# Point edits in an antibody Fv against a DUF1508 protein

The starting design is an antibody Fv of 224 residues, modelled against a DUF1508 domain-containing protein from Lactobacillaceae. Its heavy chain sits mainly on the target's strands, while its light chain reaches from the edge of those strands onto a helix. No assay lies behind what follows: structures and binding outcomes alike come from a structure prediction model.

Target sequence: MKNAYVVKLGNLYVFEVINPYYRMTSIAREACYLDYNKAKETAESIGGKVYKVVLEEVKNEGKICLR

Starting design: VH: EVQLQQSGAELVKPGASVKLSCTASGFSLEYAFVHWVKQRPEQGLEWIGRIIMAANIVKYDPKFQGKATITADTSSNSAYLQLSSLTSEDTAVYYCSRPDFETLRDYWGQGTLVTVSA VL: DIQMTQSPSSLSASLGGKVTITCKASQDISKYLAWYQHKPGKGPRLLIHYASTLAPGIPSRFSGSGSGRDYSFSISNLEPEDIATYYCLQNRYLHTFGGGTKLEIK

Predicted complex (target, then binder):
Amino acid sequence: MKNAYVVKLGNLYVFEVINPYYRMTSIAREACYLDYNKAKETAESIGGKVYKVVLEEVKNEGKICLR
Amino acid sequence: EVQLQQSGAELVKPGASVKLSCTASGFSLEYAFVHWVKQRPEQGLEWIGRIIMAANIVKYDPKFQGKATITADTSSNSAYLQLSSLTSEDTAVYYCSRPDFETLRDYWGQGTLVTVSA
Amino acid sequence: DIQMTQSPSSLSASLGGKVTITCKASQDISKYLAWYQHKPGKGPRLLIHYASTLAPGIPSRFSGSGSGRDYSFSISNLEPEDIATYYCLQNRYLHTFGGGTKLEIK
Repeated sequence: MKNAYVVKLGNLYVFEVINPYYRMTSIAREACYLDYNKAKETAESIGGKVYKVVLEEVKNEGKICLR
Repeated sequence: EVQLQQSGAELVKPGASVKLSCTASGFSLEYAFVHWVKQRPEQGLEWIGRIIMAANIVKYDPKFQGKATITADTSSNSAYLQLSSLTSEDTAVYYCSRPDFETLRDYWGQGTLVTVSA
Repeated sequence: DIQMTQSPSSLSASLGGKVTITCKASQDISKYLAWYQHKPGKGPRLLIHYASTLAPGIPSRFSGSGSGRDYSFSISNLEPEDIATYYCLQNRYLHTFGGGTKLEIK
């Protein structure tokens, strides 16, 4: 997955990037997904950190939704 | 009428500290980066550091570690630069700036002259 | 630690002419380079970001180019209001200004 990365600065996420401008958000679901090279560049530019977003299978043993 | 208004000129003695302010009107600094820049005659511009106010996270150029302290107050829409242990090399104009994603422009304060004199 | 070497430190040029200023980074900055105009008594003004993109409202007689470590900035059709000091700024690894270029009209 090419765009599997987000950039954080503390508890904030990078929401939009138009270099040198960054829009930041506290809301994780608003984080923009970047390829690794772009995420690394962004994090280095603002002094943040790169996080990989992975999908994990949710096992059906918990019976989350029944109607 | 978006602007950054900086505090007035300072005349201070060597060894003292000074705290400069930068207050925004017409826009919020809360989720913005606010940068501080030093300008000495003949030395050009030097980046001091920046704060992201909502997270209260600061980064400094290594040359200003221990010299500069950047803080902010979201309730007053203001950022601050404190300079400690002043020497003649700290005599400069200090600017604050705020990159703005909405307009794709930088906004800069008018600058604050700090003069360190015995 | 990124060092920015800006050349020349000063320029003298005629109205209507063209000047070119260069900046060299100590390492690859991947076009994370801006150009600023600074006049006495005012804050700096962003002209170009990302090596070659004009900021809103900046005339096309300003231009930038480059990649890697090597970047250029040009002003064509020089006007009296272009008298200023010009700075490059790298923003790949936080921020570092170049040493500046003072432009005078002869």

Binder residues carry the prefix H: for the heavy chain or L: for the light chain, and residues without a prefix belong to the target. Numbering runs sequentially along each chain and does not follow an antibody scheme.

In the starting model, H:Tyr31 and H:Phe33 of CDR-H1 join H:Ile52, H:Ala54, H:Ala55 and H:Ile57 of CDR-H2 over a nonpolar patch formed by Leu9, Leu12, Tyr22, Met24 and Ile46. CDR-H3 follows the stretch from Glu16 to Arg23, with H:Phe101 lying along it and H:Glu102 forming a salt bridge to Arg23. On the light chain, L:Tyr32, L:Asn91, L:Arg92 and L:Tyr93 face the helix at Glu41, Glu44 and Ser45. Each round makes one edit to the baseline, meaning the best design so far.

Round 1. H:D106E, in CDR-H3, ranks about level with the starting design, which remains the baseline. The aspartate only grazes Tyr21, and the longer glutamate finds no lasting contact with the target. H:Phe101 picks up a contact with Val17, to no clear benefit. Keeping the charge at a position on the fringe of the interface probably changes little that matters.

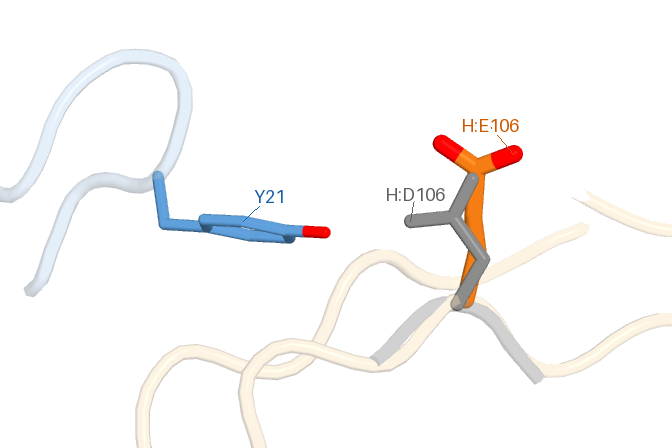
H:D106E is shown near Tyr21, with the old side chain in gray, the new one in orange and the target residue in blue. Here and below, any dashes link polar atoms that lie close in one sampled model; some don't hold up in repeat predictions, and the text doesn't count them.

Round 2. L:R92N, in CDR-L3, scores far below the baseline. The arginine lies against Glu41 and Glu44, forms a salt bridge with Glu44 and shares a backbone hydrogen bond with Ser45, although it also sits near the like charge of Lys40. The asparagine variant cannot be placed reliably, so its contacts are unknown. A short, neutral amide cannot supply the salt bridge, and that loss plausibly outweighs any relief from repulsion by Lys40.

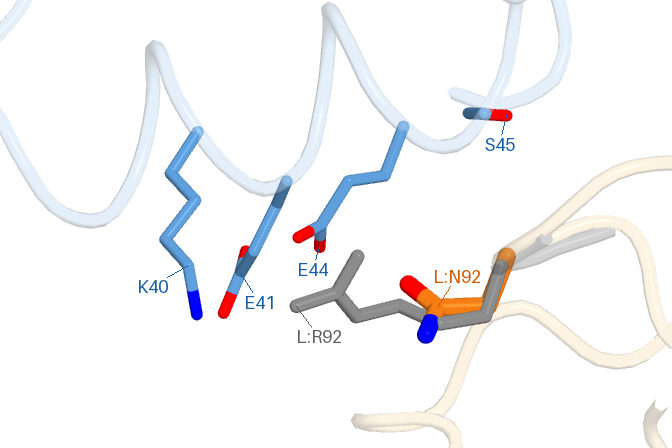
L:R92N is laid onto the baseline pose beside Lys40, Glu41, Glu44 and Ser45.

Round 3. With H:A55L, in CDR-H2, computed binding goes down. The alanine rests against Leu12, whereas the position of the leucine variant on the target is uncertain. A larger nonpolar group can improve burial next to a leucine, but only if there is room for it. The result suggests that this part of the loop has little space to spare.

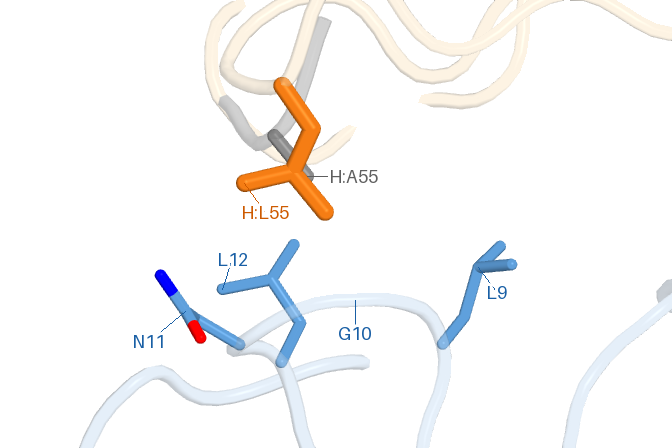
H:A55L is shown with Leu9, Gly10, Asn11 and Leu12.

Round 4. L:R92Y ranks far lower than the baseline. The model gives no dependable arrangement to compare with the arginine's contacts at Glu41, Glu44 and Ser45. Tyrosine is large and can donate a hydrogen bond, but it has no positive charge. Bulk alone therefore seems a poor substitute for arginine against this acidic part of the helix.

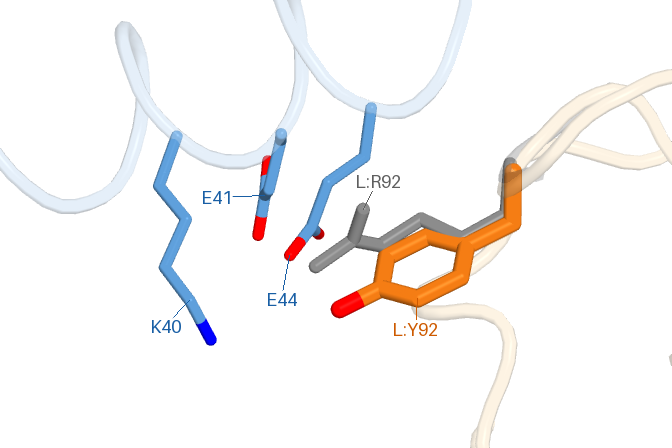
L:R92Y is superimposed on the baseline pose, with Lys40, Glu41 and Glu44 drawn.

Round 5. Computed binding goes down sharply with H:Y31E, in CDR-H1. The tyrosine lies against Leu12, and the glutamate variant has no trustworthy placement. A likely cause is the exchange of a broad aromatic surface for a carboxylate, which is costly to remove from water and gains little from a nonpolar neighbor.

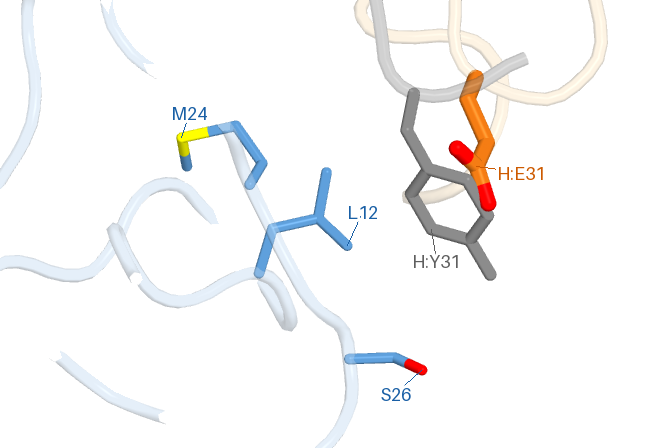
H:Y31E is shown alongside Leu12, Met24 and Ser26.

Round 6. L:R92E scores far below the baseline. The prediction is too uncertain to show new contacts, so the explanation rests on chemistry. Reversing the charge removes the partner of Glu44 and, in the baseline pose, would put a carboxylate near both Glu41 and Glu44. Any attraction to Lys40 appears too small to compensate.

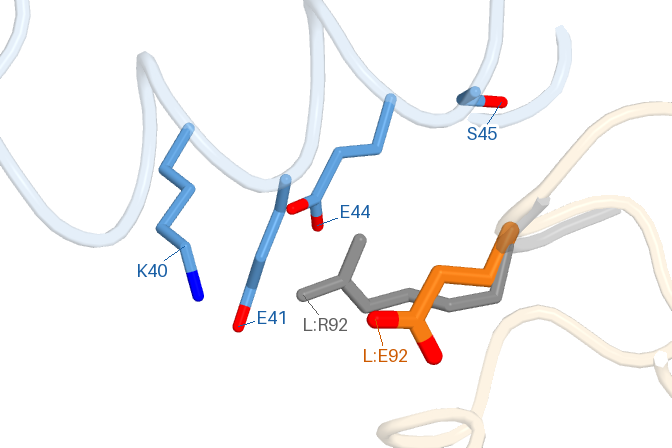
L:R92E is laid onto the baseline pose next to Lys40, Glu41, Glu44 and Ser45.

Round 7. L:N91Q, in CDR-L3, ranks higher and is carried forward into the new baseline. Position 91 previously makes a backbone hydrogen bond to Ser45, and with glutamine it leans against Pro20 instead. Elsewhere, H:Phe101 gains contact with Val17, while L:His49 loses its hydrogen bond to the Asn19 backbone. The extra methylene may help by letting the side chain reach the proline ring, a fit that seems to be worth more than the hydrogen bonds given up.

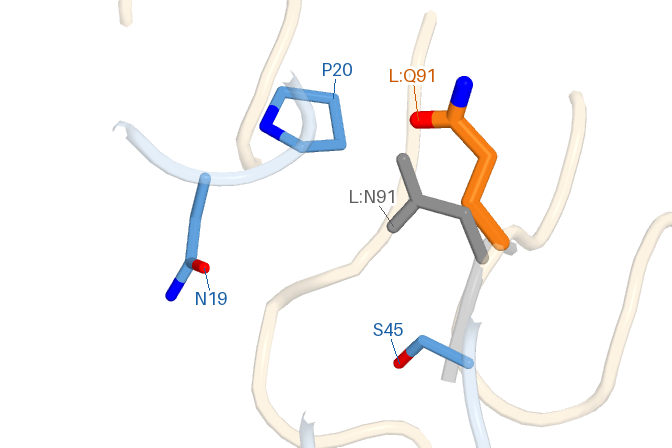
L:N91Q is shown with Asn19, Pro20 and Ser45.

Round 8. L:R92A sends computed binding steeply down. In the current baseline, the arginine still lies along Glu41 and Glu44 and pairs with the charge of Glu44, while its backbone hydrogen bonds to Ser45. The alanine variant yields no reliable complex. Alanine could in principle keep the backbone bonds, so the drop points to the side chain. Together with asparagine, tyrosine and glutamate, it suggests a need for both reach and positive charge.

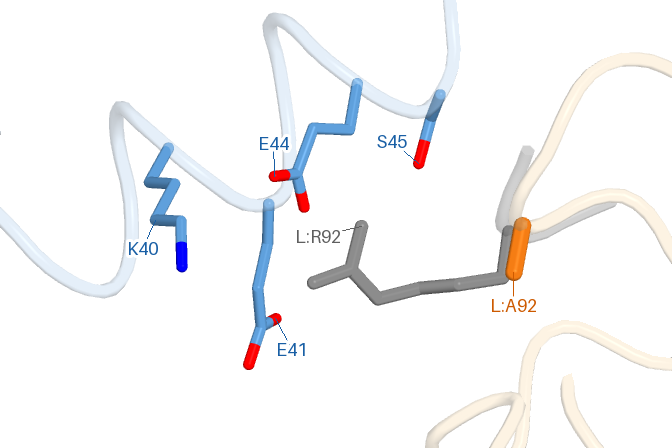
L:R92A is overlaid on the baseline pose, with Lys40, Glu41, Glu44 and Ser45 drawn.

Round 9. H:D100G, in CDR-H3, scores below the baseline. Aspartate and glycine both make only glancing contact with Tyr21, and the differences appear in other loops. H:Phe33 loses Tyr22, H:Ile52 loses Met24 and H:Ala54 loses Leu12, although H:Tyr31 gains Met24. The aspartate may help hold CDR-H3 in shape, so that a flexible glycine alters how the whole heavy chain is seated.

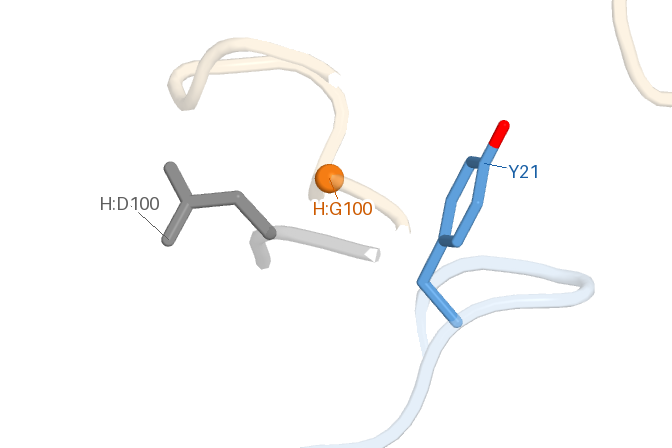
H:D100G is shown near Tyr21.

Round 10. Computed binding goes up with H:A55G, which joins L:N91Q in the baseline. The alanine's contact with Leu12 disappears, and the glycine merely brushes Asn11. However, H:Ile57 now reaches Leu12, H:Tyr31 meets Thr25, and L:Leu94 forms a backbone hydrogen bond with Ser45. In exchange, H:Ile52 loses Leu9 and H:Leu104 loses Ile18. With glycine above alanine and leucine below it, a reasonable inference is that less bulk, or more backbone freedom, lets the surrounding residues settle better.

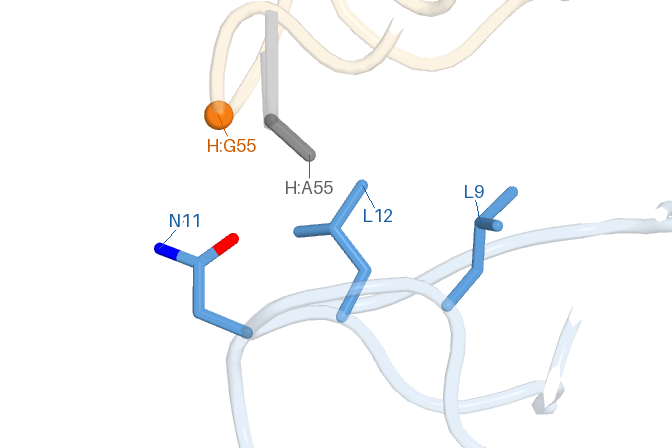
H:A55G is shown with Leu9, Asn11 and Leu12.

Round 11. H:F101D, in CDR-H3, ranks far lower than the baseline. The phenylalanine spreads across Glu16, Val17, Ile18, Tyr21, Tyr22 and Arg23. Aspartate keeps only Tyr21 and Arg23, forming a salt bridge with the latter. L:Gln91 gains a backbone hydrogen bond to Ser45, but H:Tyr31 parts from Thr25 and L:His49 from Tyr21. The new charge pair, made with an arginine that H:Glu102 already engages, apparently cannot replace the surface that the ring covers.

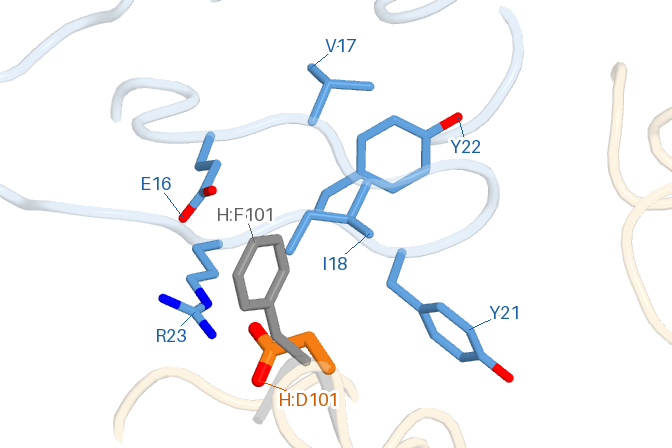
H:F101D is shown against Glu16, Val17, Ile18, Tyr21, Tyr22 and Arg23.

Round 12. H:F101Y scores far below the baseline. Tyrosine hydrogen bonds to Glu16 and stays against Ile18 and Arg23, but gives up the phenylalanine's contacts with Val17, Tyr21 and Tyr22. H:Phe33 also loses Tyr22, while L:Gln91 gains a backbone hydrogen bond to Ser45. Accommodating the added hydroxyl seems to pull the ring out of its seat, which would explain why so small a chemical change costs so much.

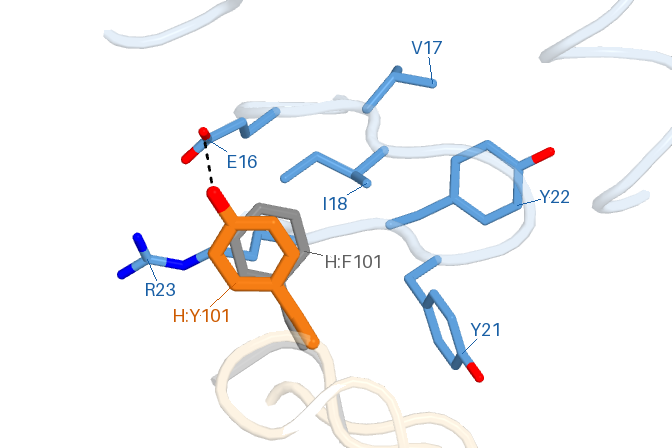
H:F101Y is shown with Glu16 to Ile18 and Tyr21 to Arg23.

Round 13. With H:Y31P, computed binding goes down by a wide margin. The tyrosine rests on Thr25 in this baseline, and proline makes no persistent contact with the target. Proline also restricts the backbone and may distort CDR-H1. Since glutamate fares poorly here too, the simplest shared explanation is the loss of a large aromatic side chain that reaches the target.

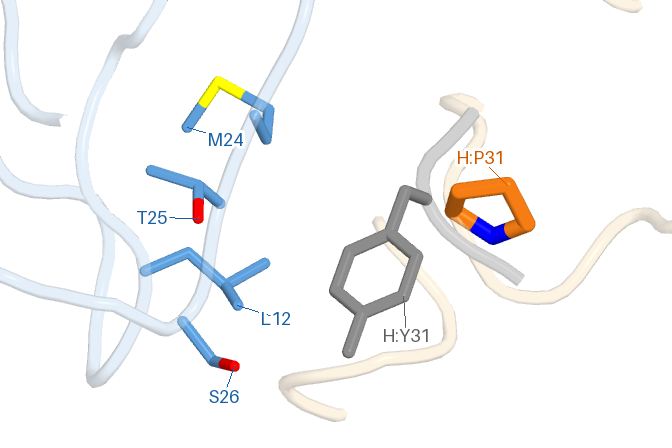
H:Y31P is shown alongside Leu12, Met24, Thr25 and Ser26.

Round 14. L:Y93I, in CDR-L3, ranks lower than the baseline. Tyrosine lies against Glu44, which isoleucine hardly reaches. The adjacent L:Leu94 loses both its backbone hydrogen bond with Ser45 and its contact with Ile46, and H:Lys59 moves out of contact with Gly47. The shorter, branched side chain probably supports this loop less well against the helix.

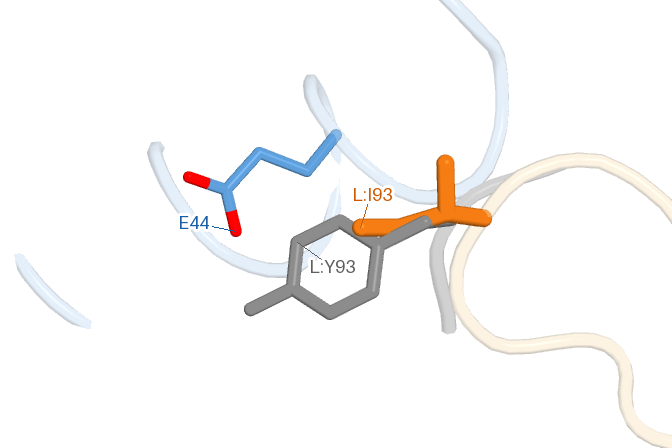
L:Y93I is shown next to Glu44.

Round 15. H:F101L scores below the baseline, though by less than the aspartate and tyrosine variants. Leucine touches the same target residues as phenylalanine, so the contacts alone do not explain the drop. A flat ring may simply fill the site more closely than a branched chain. The order of the variants is consistent with a site that prefers a wholly nonpolar group.

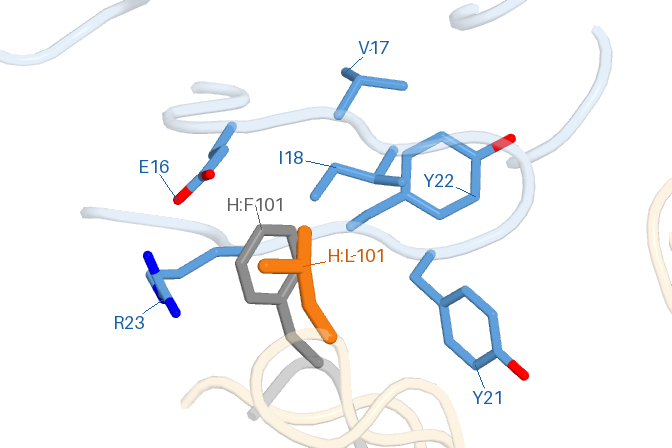
H:F101L is shown among Glu16, Val17, Ile18, Tyr21, Tyr22 and Arg23.

Round 16. H:M53P, in CDR-H2, scores above the baseline and is kept. Neither methionine nor proline holds a stable contact with the target, so the effect is presumably indirect. The neighboring H:Ile52 regains Leu9 and leaves Met24, and H:Lys59 loses Gly47. Proline may stiffen the loop in a shape that suits the nonpolar patch, although these modest shifts do not establish the cause.

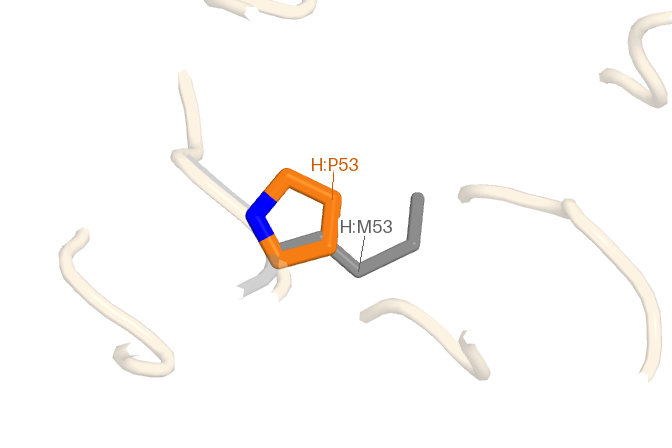
H:M53P is shown in close-up, with no target residue near enough to be drawn.

The best design overall carries L:N91Q, H:A55G and H:M53P. It ranks far higher than the starting design, and its interface is predicted with confidence.

Final design: VH: EVQLQQSGAELVKPGASVKLSCTASGFSLEYAFVHWVKQRPEQGLEWIGRIIPAGNIVKYDPKFQGKATITADTSSNSAYLQLSSLTSEDTAVYYCSRPDFETLRDYWGQGTLVTVSA VL: DIQMTQSPSSLSASLGGKVTITCKASQDISKYLAWYQHKPGKGPRLLIHYASTLAPGIPSRFSGSGSGRDYSFSISNLEPEDIATYYCLQQRYLHTFGGGTKLEIK

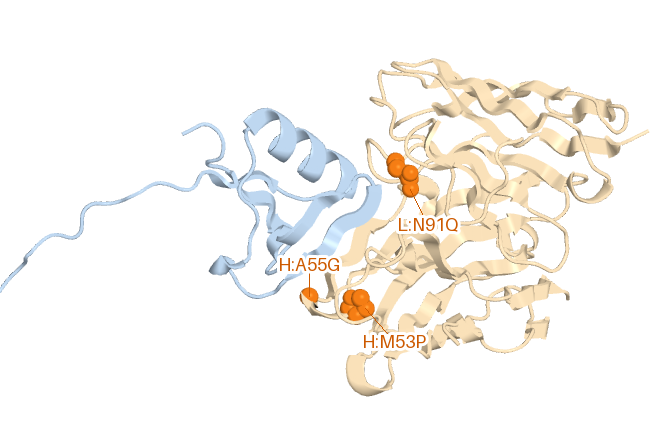
The whole final complex is shown with the target in pale blue, the binder in pale orange and the side chains that differ from the start as orange spheres.

Against this target, the predictions favor nonpolar coverage of the strands combined with charge pairing on the helix. On the strands, they prefer the plain aromatic ring of H:Phe101 between Glu16 and Arg23, and the large side chain of H:Tyr31, which in the final model touches Leu12 and Thr25 and hydrogen bonds to Ser26. On the helix, they prefer the long, positive L:Arg92 at Glu41 and Glu44, with the aromatic L:Tyr93 beside it. H:Phe33 on the nonpolar patch, H:Glu102 at Arg23 and L:Tyr32 at Asn19 and Glu41 also form part of the modelled interface, but no edit tests them.

The predicted gains lie around these anchors: L:Gln91 to reach Pro20, and H:Gly55 and H:Pro53, which probably shape CDR-H2 over Leu9 and Leu12. The predictions argue against added bulk at H:55, glycine at H:100, a charged or hydroxyl-bearing group at H:101, loss of the rings at H:31, H:101 or L:93, and removal or reversal of the charge at L:92. Above all, they favor keeping close nonpolar contact along the strands over trading it for a new hydrogen bond or salt bridge.